# Editing an antibody Fv against a TonB C-terminal domain

An arginine on one of the target's β-strands stands out at this site, held by an aspartate from each chain of the starting antibody. The target is a TonB C-terminal domain-containing protein from Gammaproteobacteria.

Target sequence: MAQVKQSRKKRDRYMATLLARIESKKHYPAAARRGNVQGRIGVSFTMACNGAISNLRVNKGHALLSRAAKSAVIAAKPLPKPPKGVKCPKKIRFTMSFRLNE

Starting Fv: VH: EVQLVESGGGLVQPGGSLRLSCAASGFSFFLYNMHWVRQAPGKGLEWVSAILWLRDKTYYADSVKGRFTISRDNSKNTLYLQMNSLRAEDTAVYYCARALFPGGPGDTGLDVWGQGTLVTVSS VL: DIQMTQSPSSLSASVGDRVTITCQASQDIYNFLNWYQQKPGKAPKLLIYDATNLHTGVPSRFSGSGSGTDFTFTISSLQPEDIATYYCQQGSSRPYTFGQGTKVEIK

In silico complex, binder last:
Amino acid sequence: MAQVKQSRKKRDRYMATLLARIESKKHYPAAARRGNVQGRIGVSFTMACNGAISNLRVNKGHALLSRAAKSAVIAAKPLPKPPKGVKCPKKIRFTMSFRLNE
Amino acid sequence: EVQLVESGGGLVQPGGSLRLSCAASGFSFFLYNMHWVRQAPGKGLEWVSAILWLRDKTYYADSVKGRFTISRDNSKNTLYLQMNSLRAEDTAVYYCARALFPGGPGDTGLDVWGQGTLVTVSS
Amino acid sequence: DIQMTQSPSSLSASVGDRVTITCQASQDIYNFLNWYQQKPGKAPKLLIYDATNLHTGVPSRFSGSGSGTDFTFTISSLQPEDIATYYCQQGSSRPYTFGQGTKVEIK
Repeated sequence: MAQVKQSRKKRDRYMATLLARIESKKHYPAAARRGNVQGRIGVSFTMACNGAISNLRVNKGHALLSRAAKSAVIAAKPLPKPPKGVKCPKKIRFTMSFRLNE
Repeated sequence: EVQLVESGGGLVQPGGSLRLSCAASGFSFFLYNMHWVRQAPGKGLEWVSAILWLRDKTYYADSVKGRFTISRDNSKNTLYLQMNSLRAEDTAVYYCARALFPGGPGDTGLDVWGQGTLVTVSS
Repeated sequence: DIQMTQSPSSLSASVGDRVTITCQASQDIYNFLNWYQQKPGKAPKLLIYDATNLHTGVPSRFSGSGSGTDFTFTISSLQPEDIATYYCQQGSSRPYTFGQGTKVEIK
């Protein structure tokens, strides 16, 4: 029980770190800002045990935002390696939001 | 099954304090932005507070700012609302709610709600 | 704060009628508008997010449209189980304000 709880806490912390790194590399495209283009872009990729990314996909959306979402993931490399107890390879899925008011 | 269950409501005198809890199950709690929304008897919905998944950033409605504190414990899958300096106008059913998409920057489509817990502030 | 004005505040309609509720924002909120249904004694239920997207499991008779400041919620054919209060909510900027609600009843 204690070992399972520690593994879950480690996984949760790693996932938060991973998503925070990717979010920190998000840049709102100037053309999208000028055009008041906003939206949500679904993002998925497979993370290998060494932190490598494969199968990077973005859901359809405005081309400027989709490109920016892909660029944020690429710019976040190298991703931190998952710690022991975090399953890998692992499919990562999240939503990146582009909102002019925050 | 995805669930949110509030607890900790009750009768309290003006100026008093109360701590609400919201137990989450069936989803990866730590990835979601969480909100408190209240509804005074016979009245509409009022957004109260939110806490983001990332770095536990917190936001409050002006009517509660400085008196209420939202927090979370991801190891216990629990959201909290500490309510201090309570006033009669804080009387309401308090709901906890989950934002629709994990990992989002404060999204507000609230797709899972608890049953609510009643807070009554009266002399 | 962004004010959300819902109209009408209440309505009565017959089963099978088309019902329309409007929501107006005091400033541009793009498409960041949600619609909720609340039945007496129950928590609200999300119907529509981002103005037009039907939430999972919600019947197709419910729909939403609009962008900017003017939004519309429609029930294409009112059913007895649709008796409820309906709320819009903007998700553009904190505080995430709700409309005053629209109570829908059956004649």

All structures and effects here are computed, with each outcome resting on a predicted interface score rather than a measurement. H: and L: mark the antibody's heavy and light chains, and unprefixed residues are the target's. Numbering is sequential along each chain. Each variant is compared with the parent, the best design up to that point.

That arginine is R40, and its partners are H:D107 and L:D50. CDR-H1 and CDR-H2 rest on the helix from D12 to A20, CDR-H3 reaches strand residues T95 and S97, and the light chain meets loop residues Q38, R99, N101 and E102.

## H:G106H/L:D50N

H:G106H/L:D50N is far inferior by the score, and the complex cannot be modelled reliably. L:D50 forms a salt bridge with R40 that neutral asparagine cannot reproduce, while H:G106 in CDR-H3 only grazes R99. Lost charge or added bulk could be responsible.

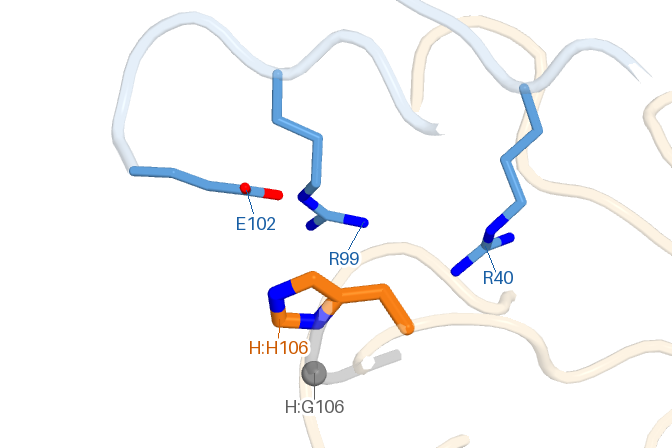
H:G106H near R40, R99 and E102, with the old side chain gray, the new one orange and target residues blue. These views use one predicted model apiece and draw its polar contacts as dashes; a bond that most other predictions lack is treated as absent in the text.

## H:F101I/L:G91D

H:F101I/L:G91D is predicted to diminish binding sharply, again leaving no trustworthy arrangement. In the parent, H:F101 lies against R40 and T95, and the backbone of L:G91 in CDR-L3 hydrogen-bonds to R99. An aspartate beside an arginine looks attractive, but there may be no room for a side chain here.

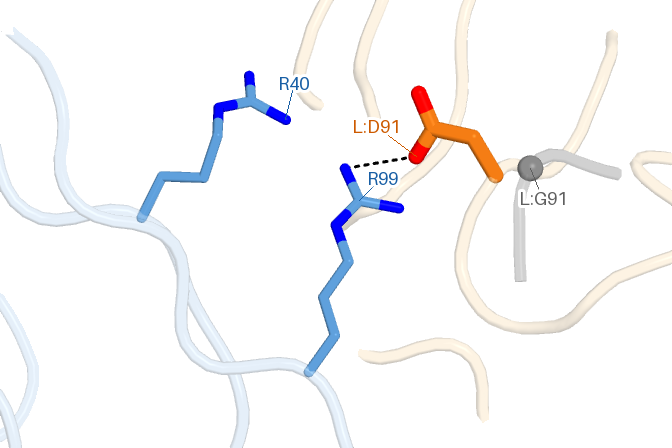
L:G91D with target residues R40 and R99.

## H:F30G/H:G103I

H:F30G/H:G103I comes out far ahead in the prediction and becomes the parent. CDR-H1 gives up the phenylalanine's contacts with D12 and M15. In CDR-H3, a glycine that skimmed T95 becomes an isoleucine touching L19 and F94. Covering this hydrophobic patch between helix and strand plausibly helps, although neither edit is tested alone.

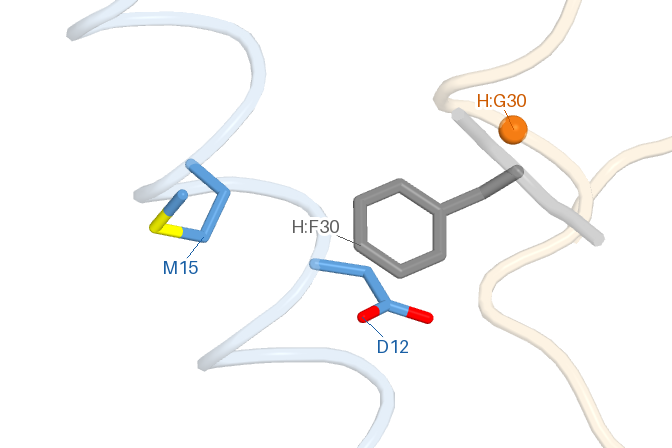
H:F30G beside D12 and M15.

## L:Y30I/L:S93T

L:Y30I/L:S93T is predicted to be strongly deleterious. Isoleucine keeps CDR-L1 against Q38 but cannot make the tyrosine's hydrogen bond to that residue's backbone. L:T93 gains a hydrogen bond to N101, which the serine hardly reached, yet this does not rescue the pair.

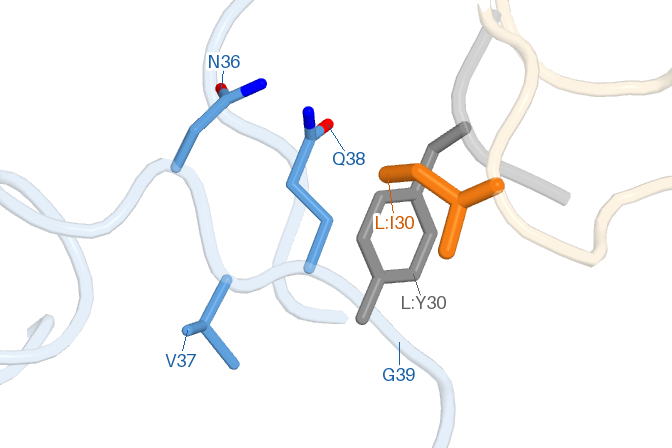
L:Y30I next to N36, V37, Q38 and G39.

## H:I103G/H:D107S

With H:I103G/H:D107S the prediction falls far behind, and no dependable placement emerges. Glycine removes the side chain covering L19 and F94, and serine removes the charge that pairs with R40. CDR-H3 thus gives up a hydrophobic and an electrostatic hold together, and their costs cannot be separated.

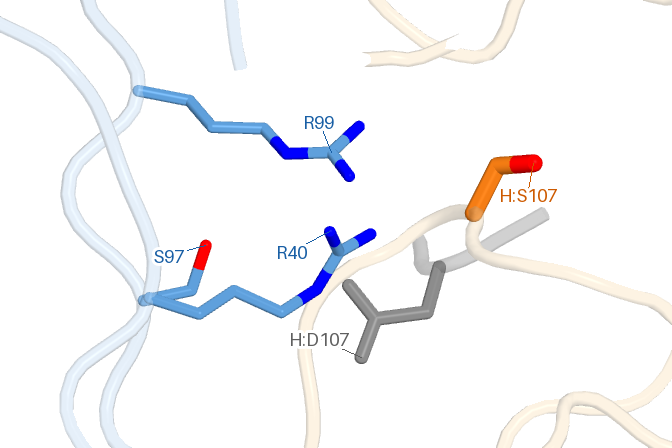
H:D107S with R40, S97 and R99.

## H:I103V/L:S93T

By the score, H:I103V/L:S93T is much inferior. Valine still reaches L19 and F94, L:T93 again bonds to N101, and the backbone of framework residue H:S75 gains a hydrogen bond to K9. These contacts do not explain the drop. L:S93T has now appeared in two poor variants, which makes it suspect without isolating it.

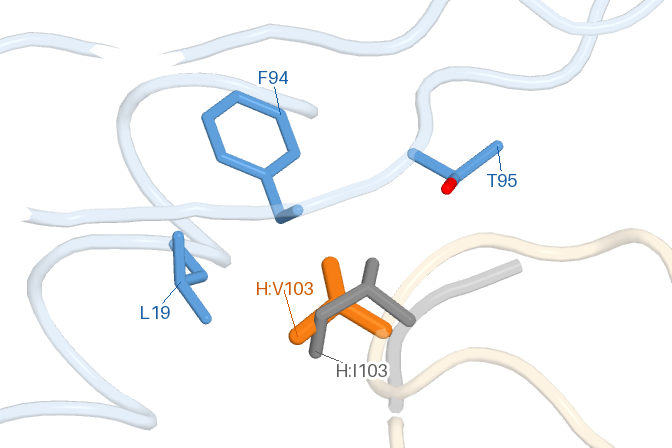
H:I103V against L19, F94 and T95.

## H:F101E/H:P102W/L:S92N

H:F101E/H:P102W/L:S92N is expected to diminish binding greatly. The tryptophan settles against R93 and F94 and pairs its backbone with T95, where proline only brushed R93. However, H:E101 finds no lasting partner in place of the phenylalanine's R40 and T95 contacts.

L:N92 trades serine's hydrogen bond to N101 for a backbone bond to R99. H:F27 gains a backbone bond to R8, while L:Y30 loses its bond to the Q38 backbone. The heavy chain's gains may come at the light chain's expense.

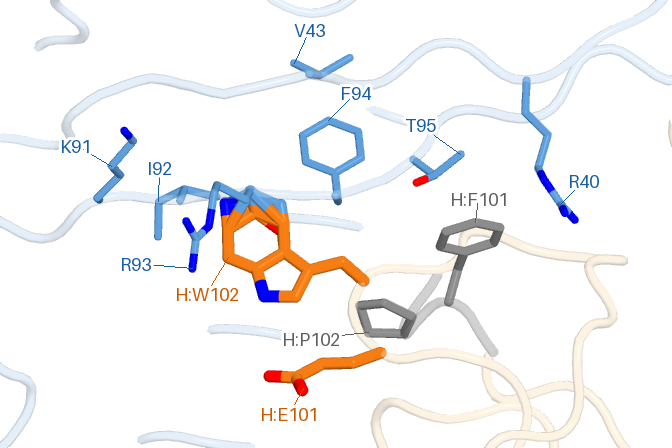
H:P102W and H:F101E near R40, R93, F94 and T95.

## H:F101G/H:G104L/H:P105N

H:F101G/H:G104L/H:P105N is predicted to boost binding, and all three edits are carried forward. Position 104, formerly just skirting T95 and S97, now sets a leucine against L19, E23 and F94 and makes a backbone-to-backbone hydrogen bond with T95. H:N105 meets E23, whereas proline lay on S97 and E102, and H:I103 now rests on T95.

H:G101 makes no persistent contact, H:W53 leaves A20, and H:D107 exchanges its R40 salt bridge for a backbone hydrogen bond. The loop appears to reseat along the strand, with hydrophobic burial and backbone pairing probably outweighing those losses.

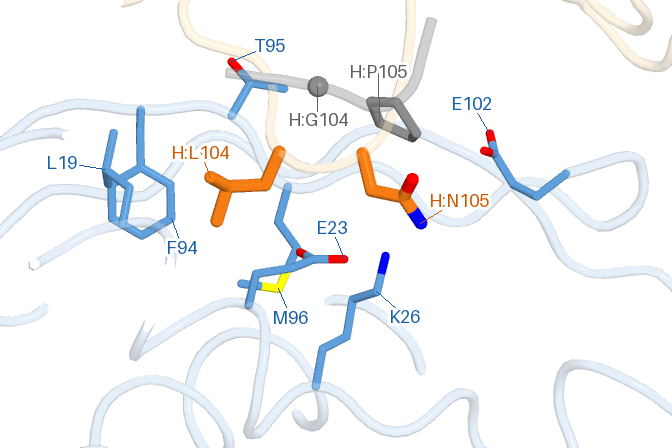
H:G104L and H:P105N among L19, E23, F94, T95 and E102.

## L:Y30L/L:S92G/L:Y96S

L:Y30L/L:S92G/L:Y96S comes out behind in the prediction. Like isoleucine, leucine at L:30 touches Q38 without bonding to its backbone. L:G92 makes a backbone bond to R99 in place of serine's bond to N101, and L:S96 is too short to keep the tyrosine's bond to R99.

L:G91 also lets go of R99, and L:F32 of Q38. Although L:R94 no longer sits close to the like charge of R99, the thinner polar network probably matters more.

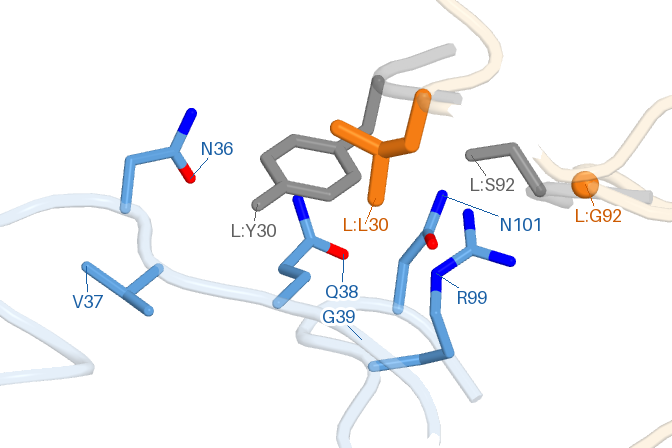
L:Y30L and L:S92G with Q38, R99 and N101.

## H:L31H/H:I103T

H:L31H/H:I103T scores as far inferior to the parent. In CDR-H1, leucine covers M15 and A16, while histidine retains only M15. Threonine at H:103 merely grazes R40, T95 and S97, where isoleucine sits firmly on the latter two. Both edits make a hydrophobic contact residue more polar, and poorer packing is a likely cost.

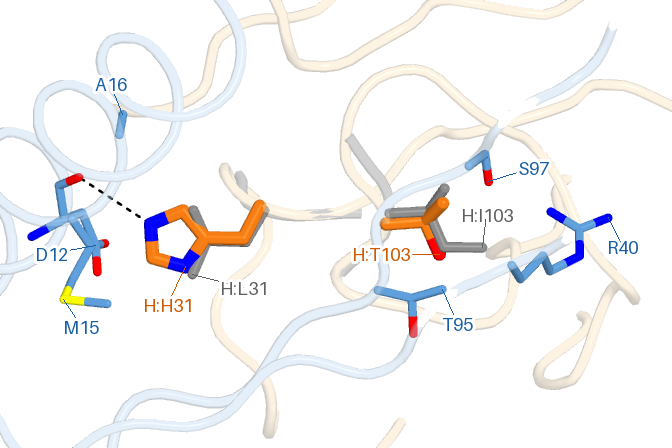
H:L31H and H:I103T near M15, A16, T95 and S97.

## H:L52K/H:T108A

H:L52K/H:T108A is predicted to be beneficial and becomes the new parent. Neither leucine nor lysine at H:52 in CDR-H2 engages the target consistently, and alanine at H:108 largely withdraws from R40. The gains lie elsewhere: H:L104 adds a backbone pairing with S97, and H:N105 reaches E102. The effect seems indirect, perhaps because a smaller residue at H:108 lets CDR-H3 settle along the strand.

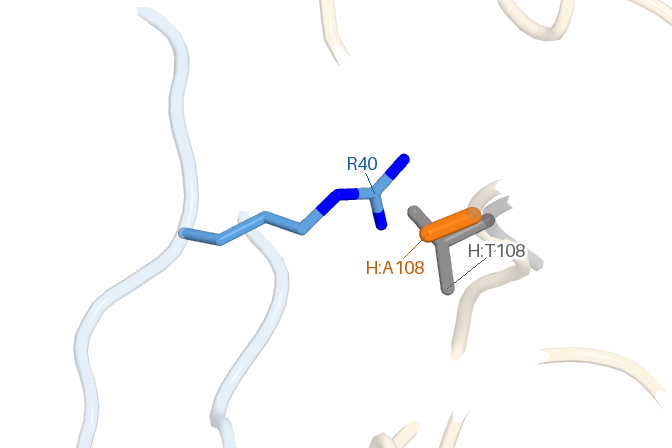
H:T108A beside R40.

## H:L104H/H:N105H

The prediction puts H:L104H/H:N105H behind. The parent's leucine nestles among L19, E23, F94 and M96, with backbone bonds to T95 and S97, whereas histidine keeps only a backbone bond to T95. H:H105 loses the asparagine's E23 contact and its hydrogen bond to E102.

Elsewhere, H:D107 gains a salt bridge with R99, H:P102 leaves F94, and H:S28 and H:W53 shift along the helix. A polar ring probably suits the hydrophobic patch less well than leucine.

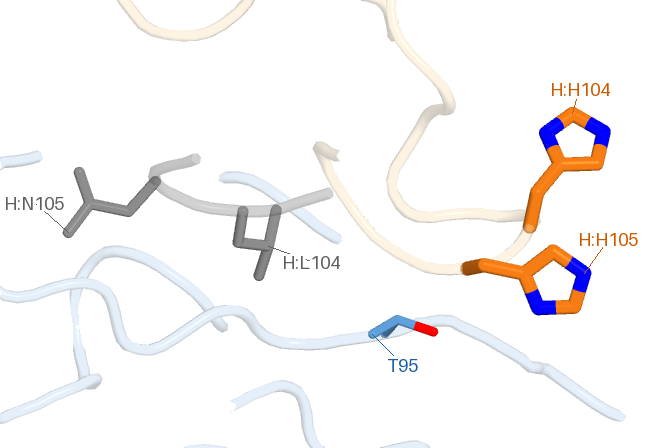
H:L104H and H:N105H near T95, with the old binder laid onto the new pose.

## H:D107E/L:D28N

H:D107E/L:D28N is predicted to diminish binding substantially. Glutamate preserves both the charge and the backbone bond to R40, and L:28 in CDR-L1 loses only a marginal contact with N36, so the local changes explain little.

Further away, H:P102 comes off F94, H:N105 stops resting on E102, and H:I103 picks up S97. L:Y30 still bonds to Q38, but no longer to its backbone. Even conservative edits can apparently unsettle both chains.

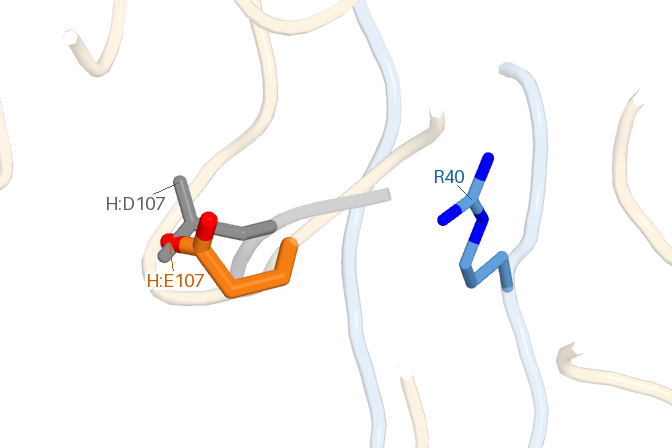
H:D107E with R40.

## H:G106R/H:D107N

H:G106R/H:D107N is heavily deleterious in the prediction, which yields no credible complex. H:G106 lies close to R40, S97 and R99, so the edits put a bulky cation near two arginines while neutralizing the aspartate whose backbone bonds to R40. Repulsion is plausible, and the earlier histidine variant also fits a need for glycine's small size, though neither isolates H:106.

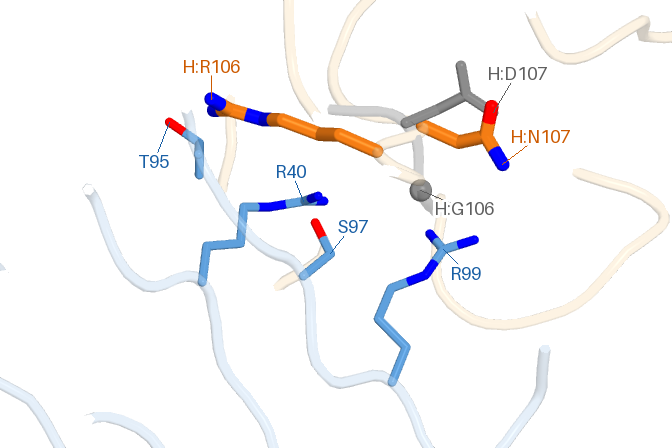
H:G106R and H:D107N near R40, T95, S97 and R99.

## H:L104Y/H:N105P/H:A108N

H:L104Y/H:N105P/H:A108N ends up far behind in the prediction. Tyrosine touches only T95, giving up the leucine's hydrophobic seat and backbone pairing, and proline loses E23 and E102. H:N108 does gain a hydrogen bond and close contact with R40, but H:P102 leaves F94, H:I103 leaves T95 and H:S28 releases R11. As with histidine, a ring at H:104 seems to fit poorly.

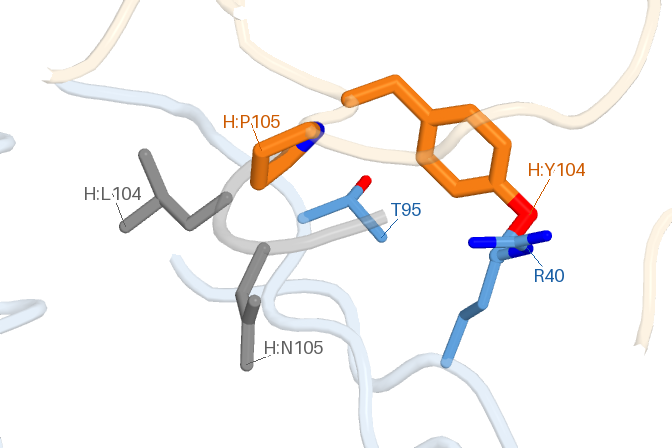
H:L104Y and H:N105P near R40 and T95, with the old binder laid onto the new pose.

## The resulting design

The best design overall carries H:F30G/H:L52K/H:F101G/H:G103I/H:G104L/H:P105N/H:T108A and an unchanged light chain. It is far superior to the start by the score, and its interface is predicted with confidence.

Final Fv: VH: EVQLVESGGGLVQPGGSLRLSCAASGFSFGLYNMHWVRQAPGKGLEWVSAIKWLRDKTYYADSVKGRFTISRDNSKNTLYLQMNSLRAEDTAVYYCARALGPILNGDAGLDVWGQGTLVTVSS VL: DIQMTQSPSSLSASVGDRVTITCQASQDIYNFLNWYQQKPGKAPKLLIYDATNLHTGVPSRFSGSGSGTDFTFTISSLQPEDIATYYCQQGSSRPYTFGQGTKVEIK

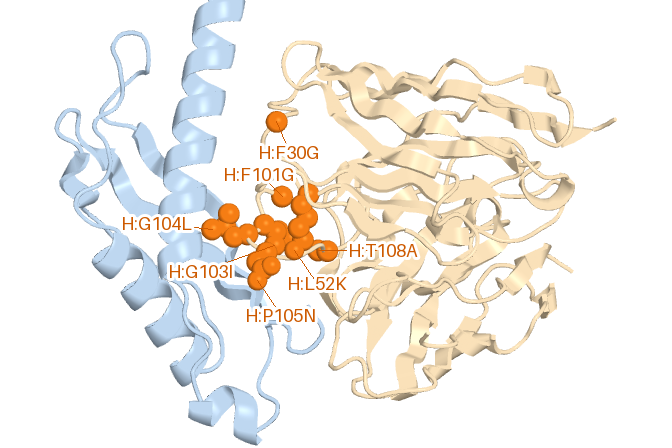
The final complex, with the target pale blue, the binder pale orange and side chains that differ from the start as orange spheres.

## What this target wants

The predictions favor a CDR-H3 that runs along the target strand, with the backbones of H:P102 and H:L104 bonding to T95 and that of H:L104 also to S97. They favor aliphatic side chains there: isoleucine at H:103 on T95, and leucine at H:104 among L19, F94 and M96. H:N105 adds polar contact with E23 and E102. On the helix, hydrophobic H:L31, H:W53 and H:L54 cover M15 to A20, while H:S28 bonds to R11 and D12.

Around R40 and R99, the models favor aspartates at L:50, for the salt bridge, and at H:107, with small residues at H:106, H:108 and L:91. The hydroxyl-bearing L:Y30, L:S92 and L:Y96 bond to Q38, N101 and R99 respectively, and L:F32 lies across Q38 to R40.

The predictions argue against rings at H:104, smaller or polar residues at H:103, bulk or positive charge at H:106, aliphatic replacements for L:Y30, and threonine at L:93. Because every variant combines edits, each single-position preference remains an inference.